Student: The site on the copper chaperone CopZ mixes charged side chains with exposed backbone around glycines. How does an antibody grip both kinds of surface?

Tutor: Side chains offer partners for charge pairing and packing, while backbone calls for a close fit and well-aimed hydrogen bonds. Every structure and outcome here comes from computation, with no assay behind it.

Student: The target is: MKQQFSIEGMSCNHCAARVEETVSALDGVQKVKVNLKKANGTVKFDETKVQSEKICQAINGLGYKAEVI

The starting antibody Fv, numbered sequentially along each chain, is: VH: EVKLVESGGGLVQPGGSLSLSCAASGFTFSKHYMTWVRQPPGKALEWLALILSKKEKETTEYSASVKGRFTISRDNSQSILYLQMNALRAEDSATYYCTRPLGHTYYMLYWGQGTTLTVSS VL: DIQMTQSPASLSVSVGETVTITCRATKNIYYGLAWYQQKQGRSPQLLVYAANNLADGVPSRFSGSGSGTQFSLRINSLQSEDFGNYYCQHGLGFPLTFGGGTKLEIK

Predicted structure:
């Protein structure tokens, strides 16, 4: 499954890398790409192992605000 | 068990230099961010510096209060964090804590016991 | 830079009471706020991260809330071991900044 997320609060490429690393560590996540300028990210994942809510929770745990779009 | 032990504190004259060390154990040191935080006697906590993981090329960040005077560095082979402090002032007198953030956050999960620096004439 | 203002500066309360400590940021920090406890003569300890997540091993009587610029730490049914200093900290980006602290004293 492939899903796009809005991600508010990122201010630099280092922030984008943190999101990518954190989301990539979740079991079931296959691919992550964060776009700093557009304030979004695209995640490819196995929906039998992880849901979009858990991906948002992981991003919010960094202090950002993530929502499915 | 994660353990952080700071050392190198002491008494220094104004304008002097001192290097602090933090010995880390119980985790893969090179994979983690590390920070220094200080606390003057009876005062609030103040973040000083952060150094990223080996994978993130150990990029550093400094508070304005120490930028240009203090240098954070790490030896990943020995699992030691350093803080080189130059041009010391009386307001640098504090307990200095070595900390490791939670995951890829900037929230300080593990703290050492602290080492005390006094800058006085 | 983002400044953090804690309120109150000190509190005198009894065991069993419920207290709320607040922290205000000068700019929107979304969920980028942590709370720390520091007992006299001890190192700080992380209580809450990302506004409302309890750190491992922290008793459930502690809770964090808020987002944006206004945040609270609530301690239900205070215990004798809860007295000490409390700090909020902005952790969204650099520089990282702490609040001035709140001293929680036994009445």
């Amino acid at each position: 499954m492939k899903q796009q997320f809005s991600i508010e609060g990122m201010s630099c490429n280092h922030c984008a890398a943190r999101v990518e690393e954190t989301v990539s560590a979740l079991d079931g996540v296959q691919k992550v790409k964060v776009n700093l300028k557009k304030a979004n990210g695209t995640v490819k994942f196995d929906e039998t192992k992880v849901q979009s809510e858990k991906i948002c929770q992981a991003i919010n745990g960094l202090g950002y605000k993530a929502e499915v779009i | 068990e994660v353990k952080l032990v700071e050392s190198g504190g002491g008494l220094v004259q104004p304008g002097g230099s001192l290097s602090l060390s933090c010995a880390a154990s119980g985790f893969t040191f090179s994979k983690h961010y590390m920070t220094w935080v200080r606390q003057p006697p009876g005062k609030a906590l103040e973040w000083l510096a952060l150094i990223l993981s080996k994978k993130e090329k150990e990029t550093t960040e400094y508070s304005a209060s120490v930028k240009g005077r203090f240098t954070i560095s790490r030896d990943n082979s020995q699992s030691i964090l350093y803080l080189q402090m130059n041009a010391l002032r009386a307001e640098d007198s504090a307990t200095y804590y070595c900390t490791r953030p939670l995951g890829h956050t900037y929230y300080m999960l593990y703290w050492g016991q602290g080492t005390t620096l006094t800058v006085s004439s | 830079d983002i400044q953090m203002t804690q309120s109150p500066a000190s509190l005198s309360v009894s065991v069993g009471e419920t207290v709320t400590i607040t922290c205000r940021a000068t700019k929107n920090i979304y969920y980028g706020l942590a709370w720390y406890q520091q007992k006299q003569g001890r190192s700080p300890q992380l209580l809450v991260y990302a506004a409302n997540n309890l750190a491992d091993g922290v008793p459930s009587r502690f809770s964090g809330s808020g987002s944006g610029t206004q945040f609270s730490l609530r301690i239900n049914s205070l215990q004798s071991e809860d007295f000490g200093n409390y700090y909020c900290q902005h952790g969204l980006g650099f520089p990282l900044t702490f609040g001035g602290g709140t001293k929680l004293e036994i009445k």

What do heavy-chain P101N and L109E do?

Tutor: Predicted affinity falls. Neither CDR-H3 position holds the target before or after, but heavy-chain Tyr107 loses its hydrogen bond to the target's Leu62 backbone, and heavy-chain Glu56 sits near the like-charged target Glu21. The mutations may disturb the loop's shape.

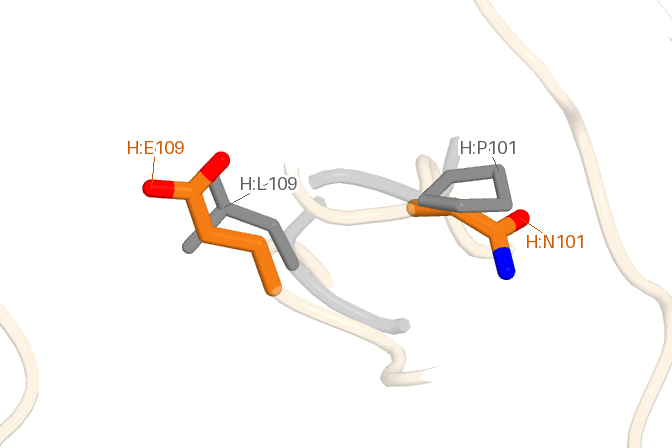
Heavy-chain P101N and L109E, with old side chains gray, new ones orange, and no target residue (blue in other close-ups) near enough to draw. Only one of the repeated predictions is pictured each time, with dashes for its possible hydrogen bonds; the text counts only contacts that most of the models share.

Student: What about light-chain Y31R, G32K and Y49I?

Tutor: This mutant badly underperforms in silico, with no reliable binding pose. In the working design, CDR-L1 Tyr31 lies against the target's Asn60, Gly63 and Lys65, and both it and Gly32 hydrogen-bond to Gly63, backbone to backbone. Framework Tyr49 only grazes target Gly61. Long cationic side chains may fit poorly so near the backbone and Lys65.

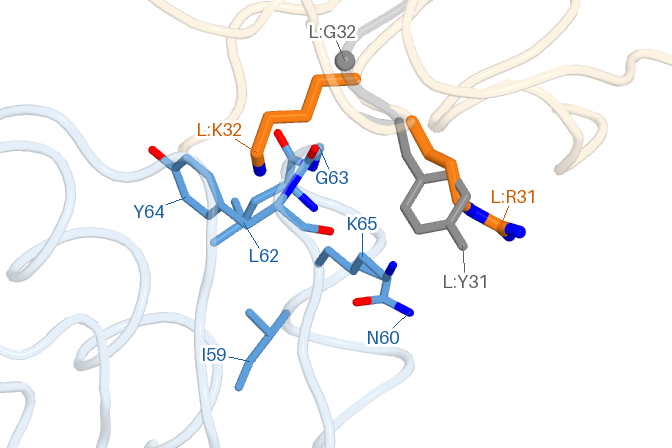
Light-chain Y31R and G32K, laid onto the earlier pose beside target Asn60, Gly63 and Lys65.

Student: And light-chain Y31F with A50M?

Tutor: The modelled interaction gets far weaker, and the complex cannot be placed with confidence. Phenylalanine keeps the ring but drops the hydroxyl, while methionine adds bulk where CDR-L2 Ala50 meets target Gly61. Either could be responsible.

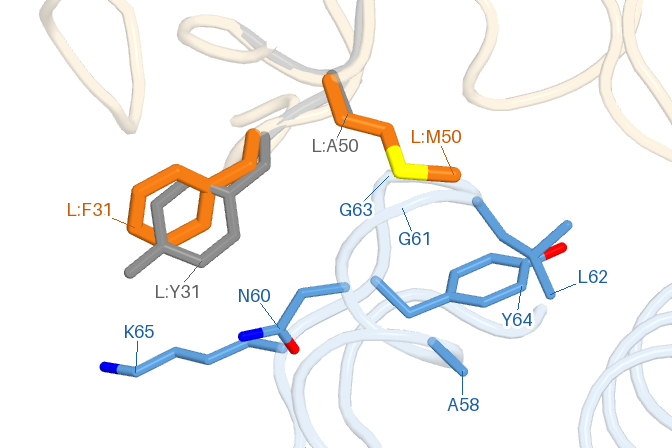
Light-chain Y31F and A50M, laid onto the earlier pose near target Gly61, Gly63 and Lys65.

Student: How do heavy-chain L52G and Y106S fare?

Tutor: They are expected to make a weaker binder. Glycine gives up CDR-H2 Leu52's contact with target His14. CDR-H3 Tyr106 hydrogen-bonds to His14 and rests against target Arg18, whereas serine offers just a hydrogen bond to Arg18. Heavy-chain Glu61 now meets His14, but apparently cannot make up for the lost packing.

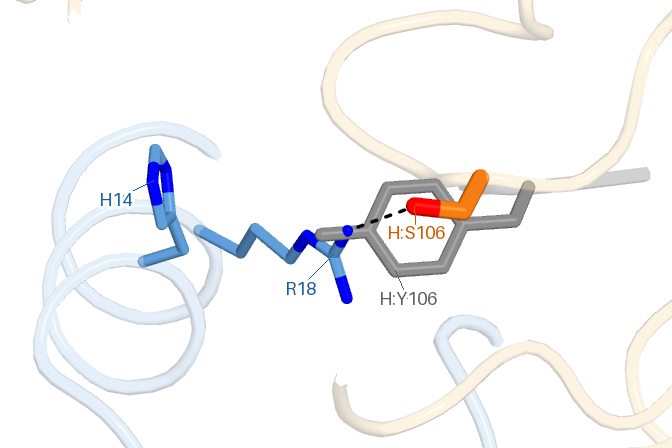
Heavy-chain Y106S beside target His14 and Arg18.

Student: What does light-chain N53R change?

Tutor: Predicted affinity is about level. Asparagine has no lasting target contact, while arginine reaches from CDR-L2 to hydrogen-bond with the target's Gln57 backbone. The new bond brings no clear gain, so the working design stays.

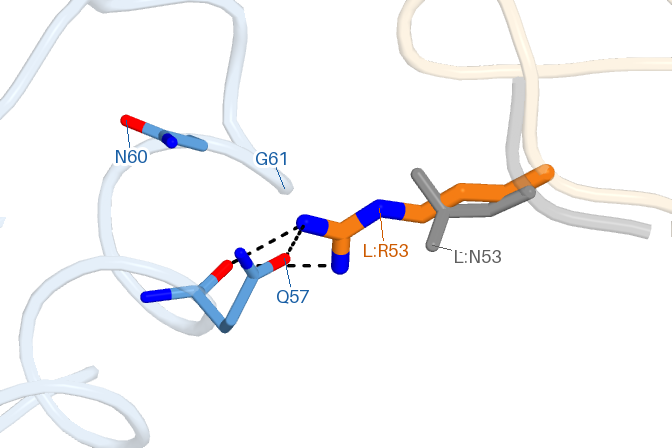
Light-chain N53R near target Gln57, Asn60 and Gly61.

Student: Suppose heavy-chain H104E joins light-chain A50S and L92W?

Tutor: Predicted affinity drops sharply, leaving no trustworthy pose. His104 in CDR-H3 hydrogen-bonds through its backbone to target Arg18 and touches Glu21, which could repel a glutamate. Tryptophan may crowd the spot where CDR-L3 Leu92 meets target Gly63 and Tyr64, and serine adds polarity against Gly61. The effects cannot be separated.

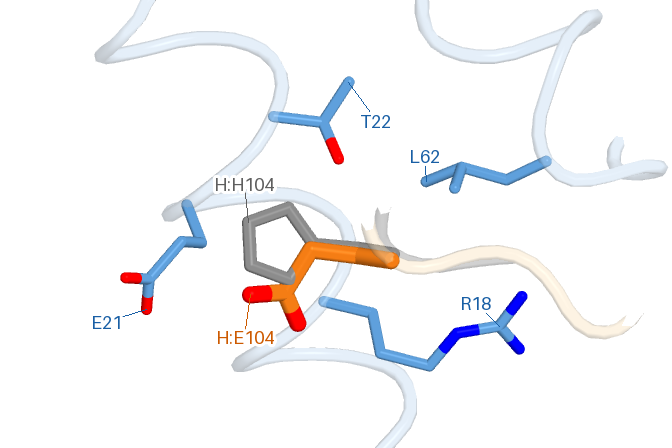
Heavy-chain H104E near target Arg18, Glu21 and Thr22.

Student: And light-chain Y30I alone?

Tutor: It underperforms in silico. Tyrosine spans the target's Glu8, Gly9 and Lys65, but isoleucine reaches only Glu8. A broad ring seems to cover this patch better than a short, branched side chain.

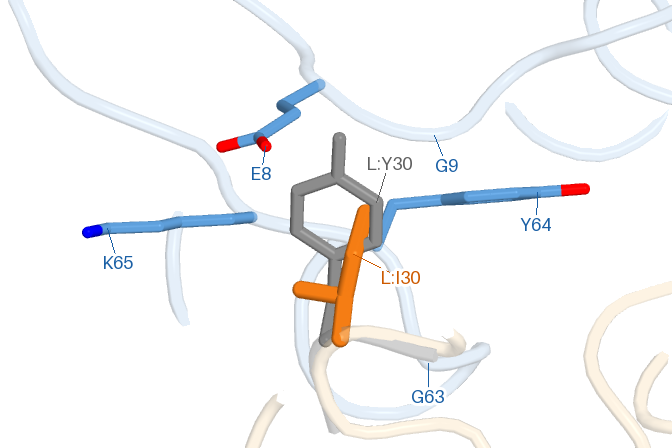
Light-chain Y30I beside target Glu8, Gly9 and Lys65.

Student: What about light-chain Y31T and A50Q?

Tutor: A much weaker binder is expected, with no dependable pose. Threonine lacks the ring that lies along target Asn60, Gly63 and Lys65, and glutamine may be too large against Gly61. Again, both positions change together.

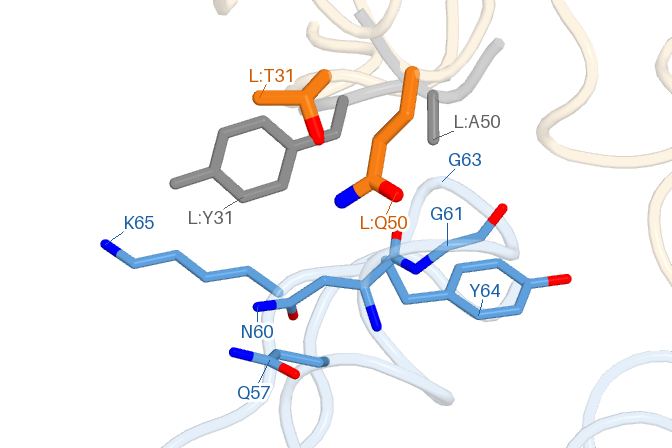
Light-chain A50Q and Y31T near target Asn60, Gly61, Gly63 and Lys65.

Student: How about heavy-chain Y33A with light-chain F94L?

Tutor: Predicted affinity rises, and this becomes the working design. CDR-H1 Tyr33 only brushes target His14 and Arg18, and CDR-L3 Phe94 brushes His14. Neither replacement keeps a steady contact. Heavy-chain Tyr107 gains packing against target Leu62, but the contacts do not fully explain the result.

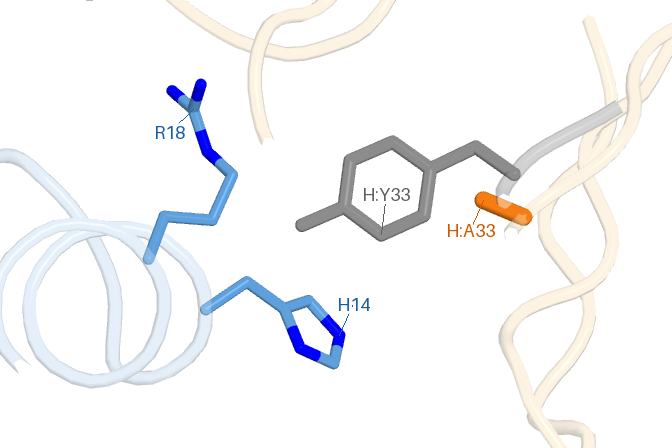
Heavy-chain Y33A near target His14 and Arg18.

Student: What if heavy-chain L52M and Y106L accompany light-chain N53R?

Tutor: The mutant outperforms the working design in silico and replaces it. Flexible methionine settles against target His14, which Leu52 by now only skims. Leu106 keeps the packing against target Arg18. Arg53 bonds to the target's Gln57 backbone and also leans on Gly61. This mutant alone cannot apportion the credit.

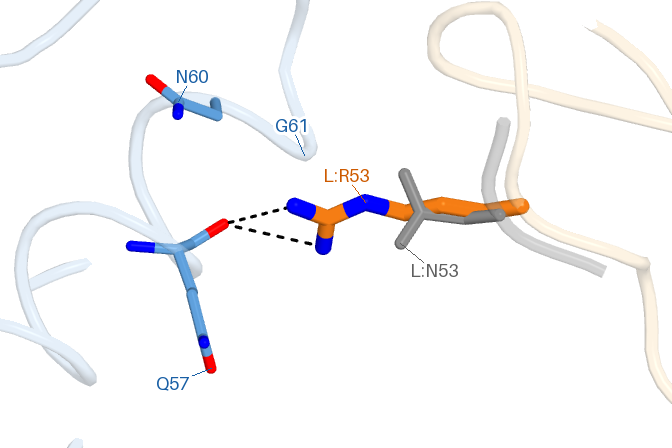
Light-chain N53R beside target Gln57, Asn60 and Gly61.

Student: And heavy-chain A33Y, restoring the tyrosine?

Tutor: The modelled interaction gets stronger, so it is carried forward. Alanine makes no steady contact, whereas the ring now lies against target Arg18, a good chemical partner for aromatics. The earlier gain may therefore have come from light-chain F94L, though the surroundings have since changed.

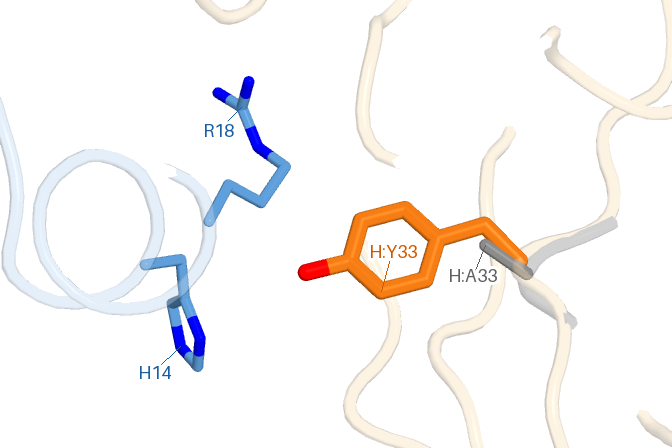
Heavy-chain A33Y beside target His14 and Arg18.

Student: Does heavy-chain T59A matter?

Tutor: Predicted affinity hardly moves. Both residues sit at the edge of contact with target His14, so this CDR-H2 hydroxyl seems to contribute little. The working design keeps threonine.

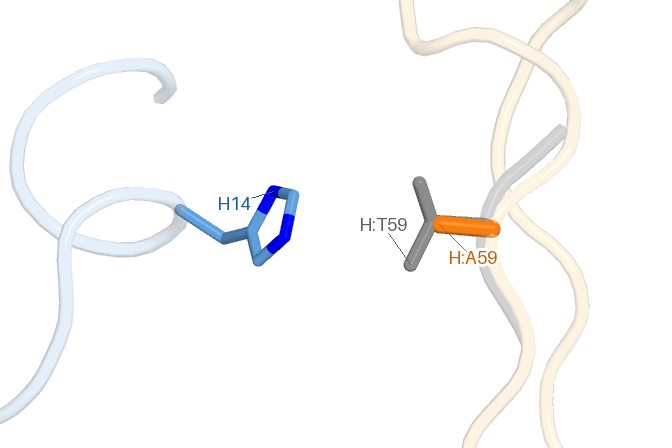
Heavy-chain T59A near target His14.

Student: What about heavy-chain M52L?

Tutor: The reversion is expected to be a weaker binder, so methionine stays. Both side chains touch target His14, and the contacts alone do not explain the difference. The longer, unbranched, sulfur-containing chain may fit the imidazole ring better.

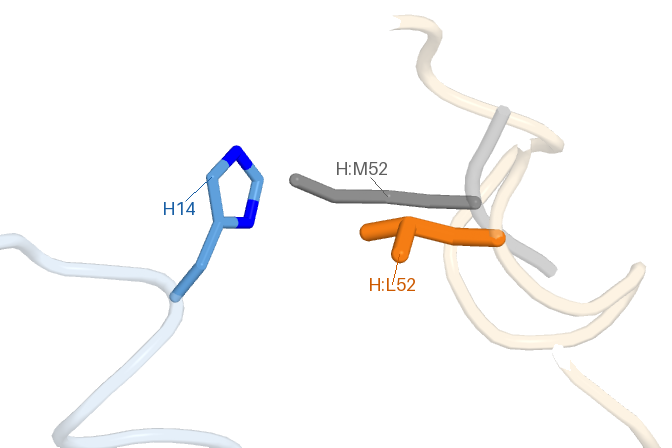
Heavy-chain M52L beside target His14.

Student: And heavy-chain H104N with Y107F?

Tutor: Together they outperform in silico, giving a new working design. Asn104 keeps the backbone hydrogen bond to target Arg18 and trades packing against Arg18 and Glu21 for a hydrogen bond to Thr22. Phe107 still rests on target Leu62 but cannot bond to its backbone. Heavy-chain Lys55 also loses its salt bridge to Glu21. The Thr22 bond may outweigh these losses, though neither mutation is isolated.

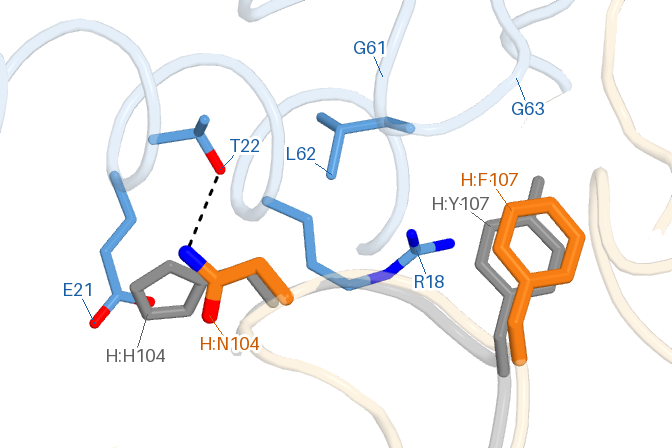
Heavy-chain H104N and Y107F near target Arg18, Glu21, Thr22 and Leu62.

Student: What happens with heavy-chain N104A plus light-chain Y30H and A50L?

Tutor: Predicted affinity falls steeply, and no credible pose emerges. Alanine cannot make the side-chain bond to target Thr22, histidine offers a smaller ring to Glu8, Gly9 and Lys65, and leucine may crowd Gly61. Any of these could contribute.

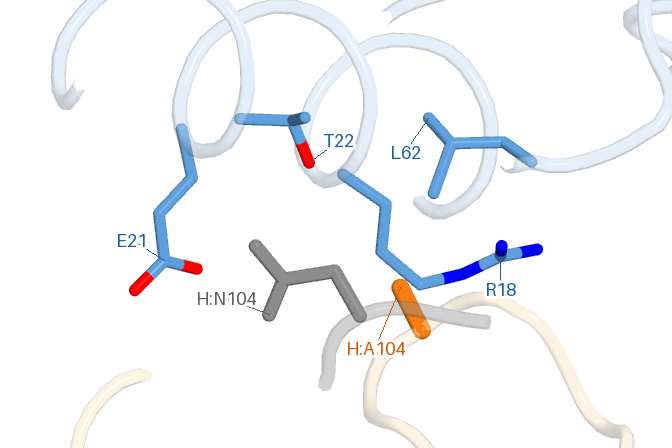
Heavy-chain N104A, laid onto the earlier pose near target Arg18 and Thr22.

Student: And heavy-chain T59K with light-chain I29P and Y30R?

Tutor: The modelled interaction is far weaker, and the binding pose is uncertain. Thr59 and Ile29 only graze target His14 and Gly63, respectively. However, proline could distort CDR-L1, and arginine replaces the ring with a positive charge near target Lys65. Lysine's share is unclear.

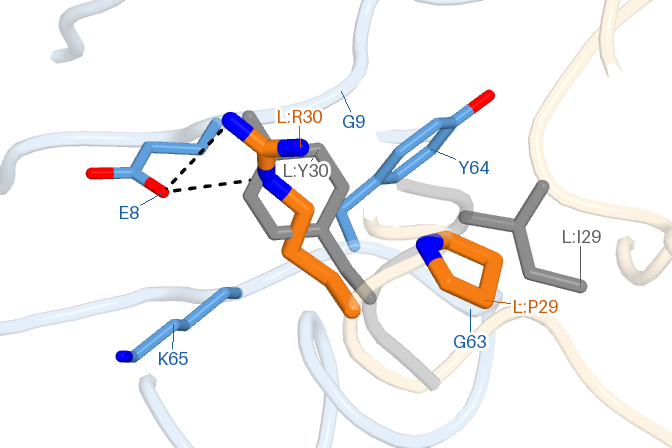
Light-chain Y30R and I29P near target Glu8, Gly9, Gly63 and Lys65.

Student: Which design comes out best?

Tutor: The one carrying heavy-chain L52M, H104N, Y106L and Y107F with light-chain N53R and F94L. It has a confidently modelled interface and is expected to bind far more strongly than the start.

Its sequence is: VH: EVKLVESGGGLVQPGGSLSLSCAASGFTFSKHYMTWVRQPPGKALEWLALIMSKKEKETTEYSASVKGRFTISRDNSQSILYLQMNALRAEDSATYYCTRPLGNTLFMLYWGQGTTLTVSS VL: DIQMTQSPASLSVSVGETVTITCRATKNIYYGLAWYQQKQGRSPQLLVYAANRLADGVPSRFSGSGSGTQFSLRINSLQSEDFGNYYCQHGLGLPLTFGGGTKLEIK

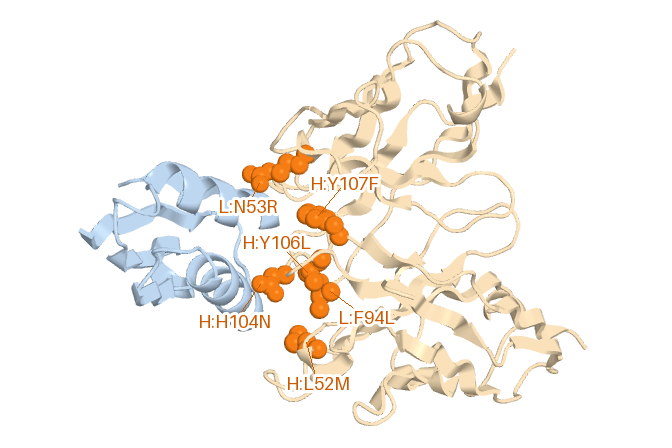
The final complex, with the target pale blue, the binder pale orange and side chains that differ from the start as orange spheres.

Student: So what does this target want from a binder?

Tutor: On the heavy chain, the predictions favor methionine at 52 against target His14, where Glu56 adds a hydrogen bond, and an aromatic ring at 33 against Arg18. With less certainty, they favor leucine at 106 beside Arg18, a neutral hydrogen-bonding residue at 104 for Thr22, and phenylalanine at 107 joining Thr105 on Leu62.

On the light chain, they favor tyrosine at 30 across target Glu8, Gly9 and Lys65, with Tyr31 and Gly32 holding the Gly63 backbone. Small Ala50 suits Gly61, and Leu92 covers Gly63 and Tyr64. Arg53 reaches Gln57 but shows no benefit alone.

Avoid a short aliphatic residue at light-chain 30. Be wary of replacing light-chain Tyr31 or enlarging Ala50, and of putting positive charge or proline in CDR-L1 or an acid near target Glu21, although those warnings all rest on combined mutations.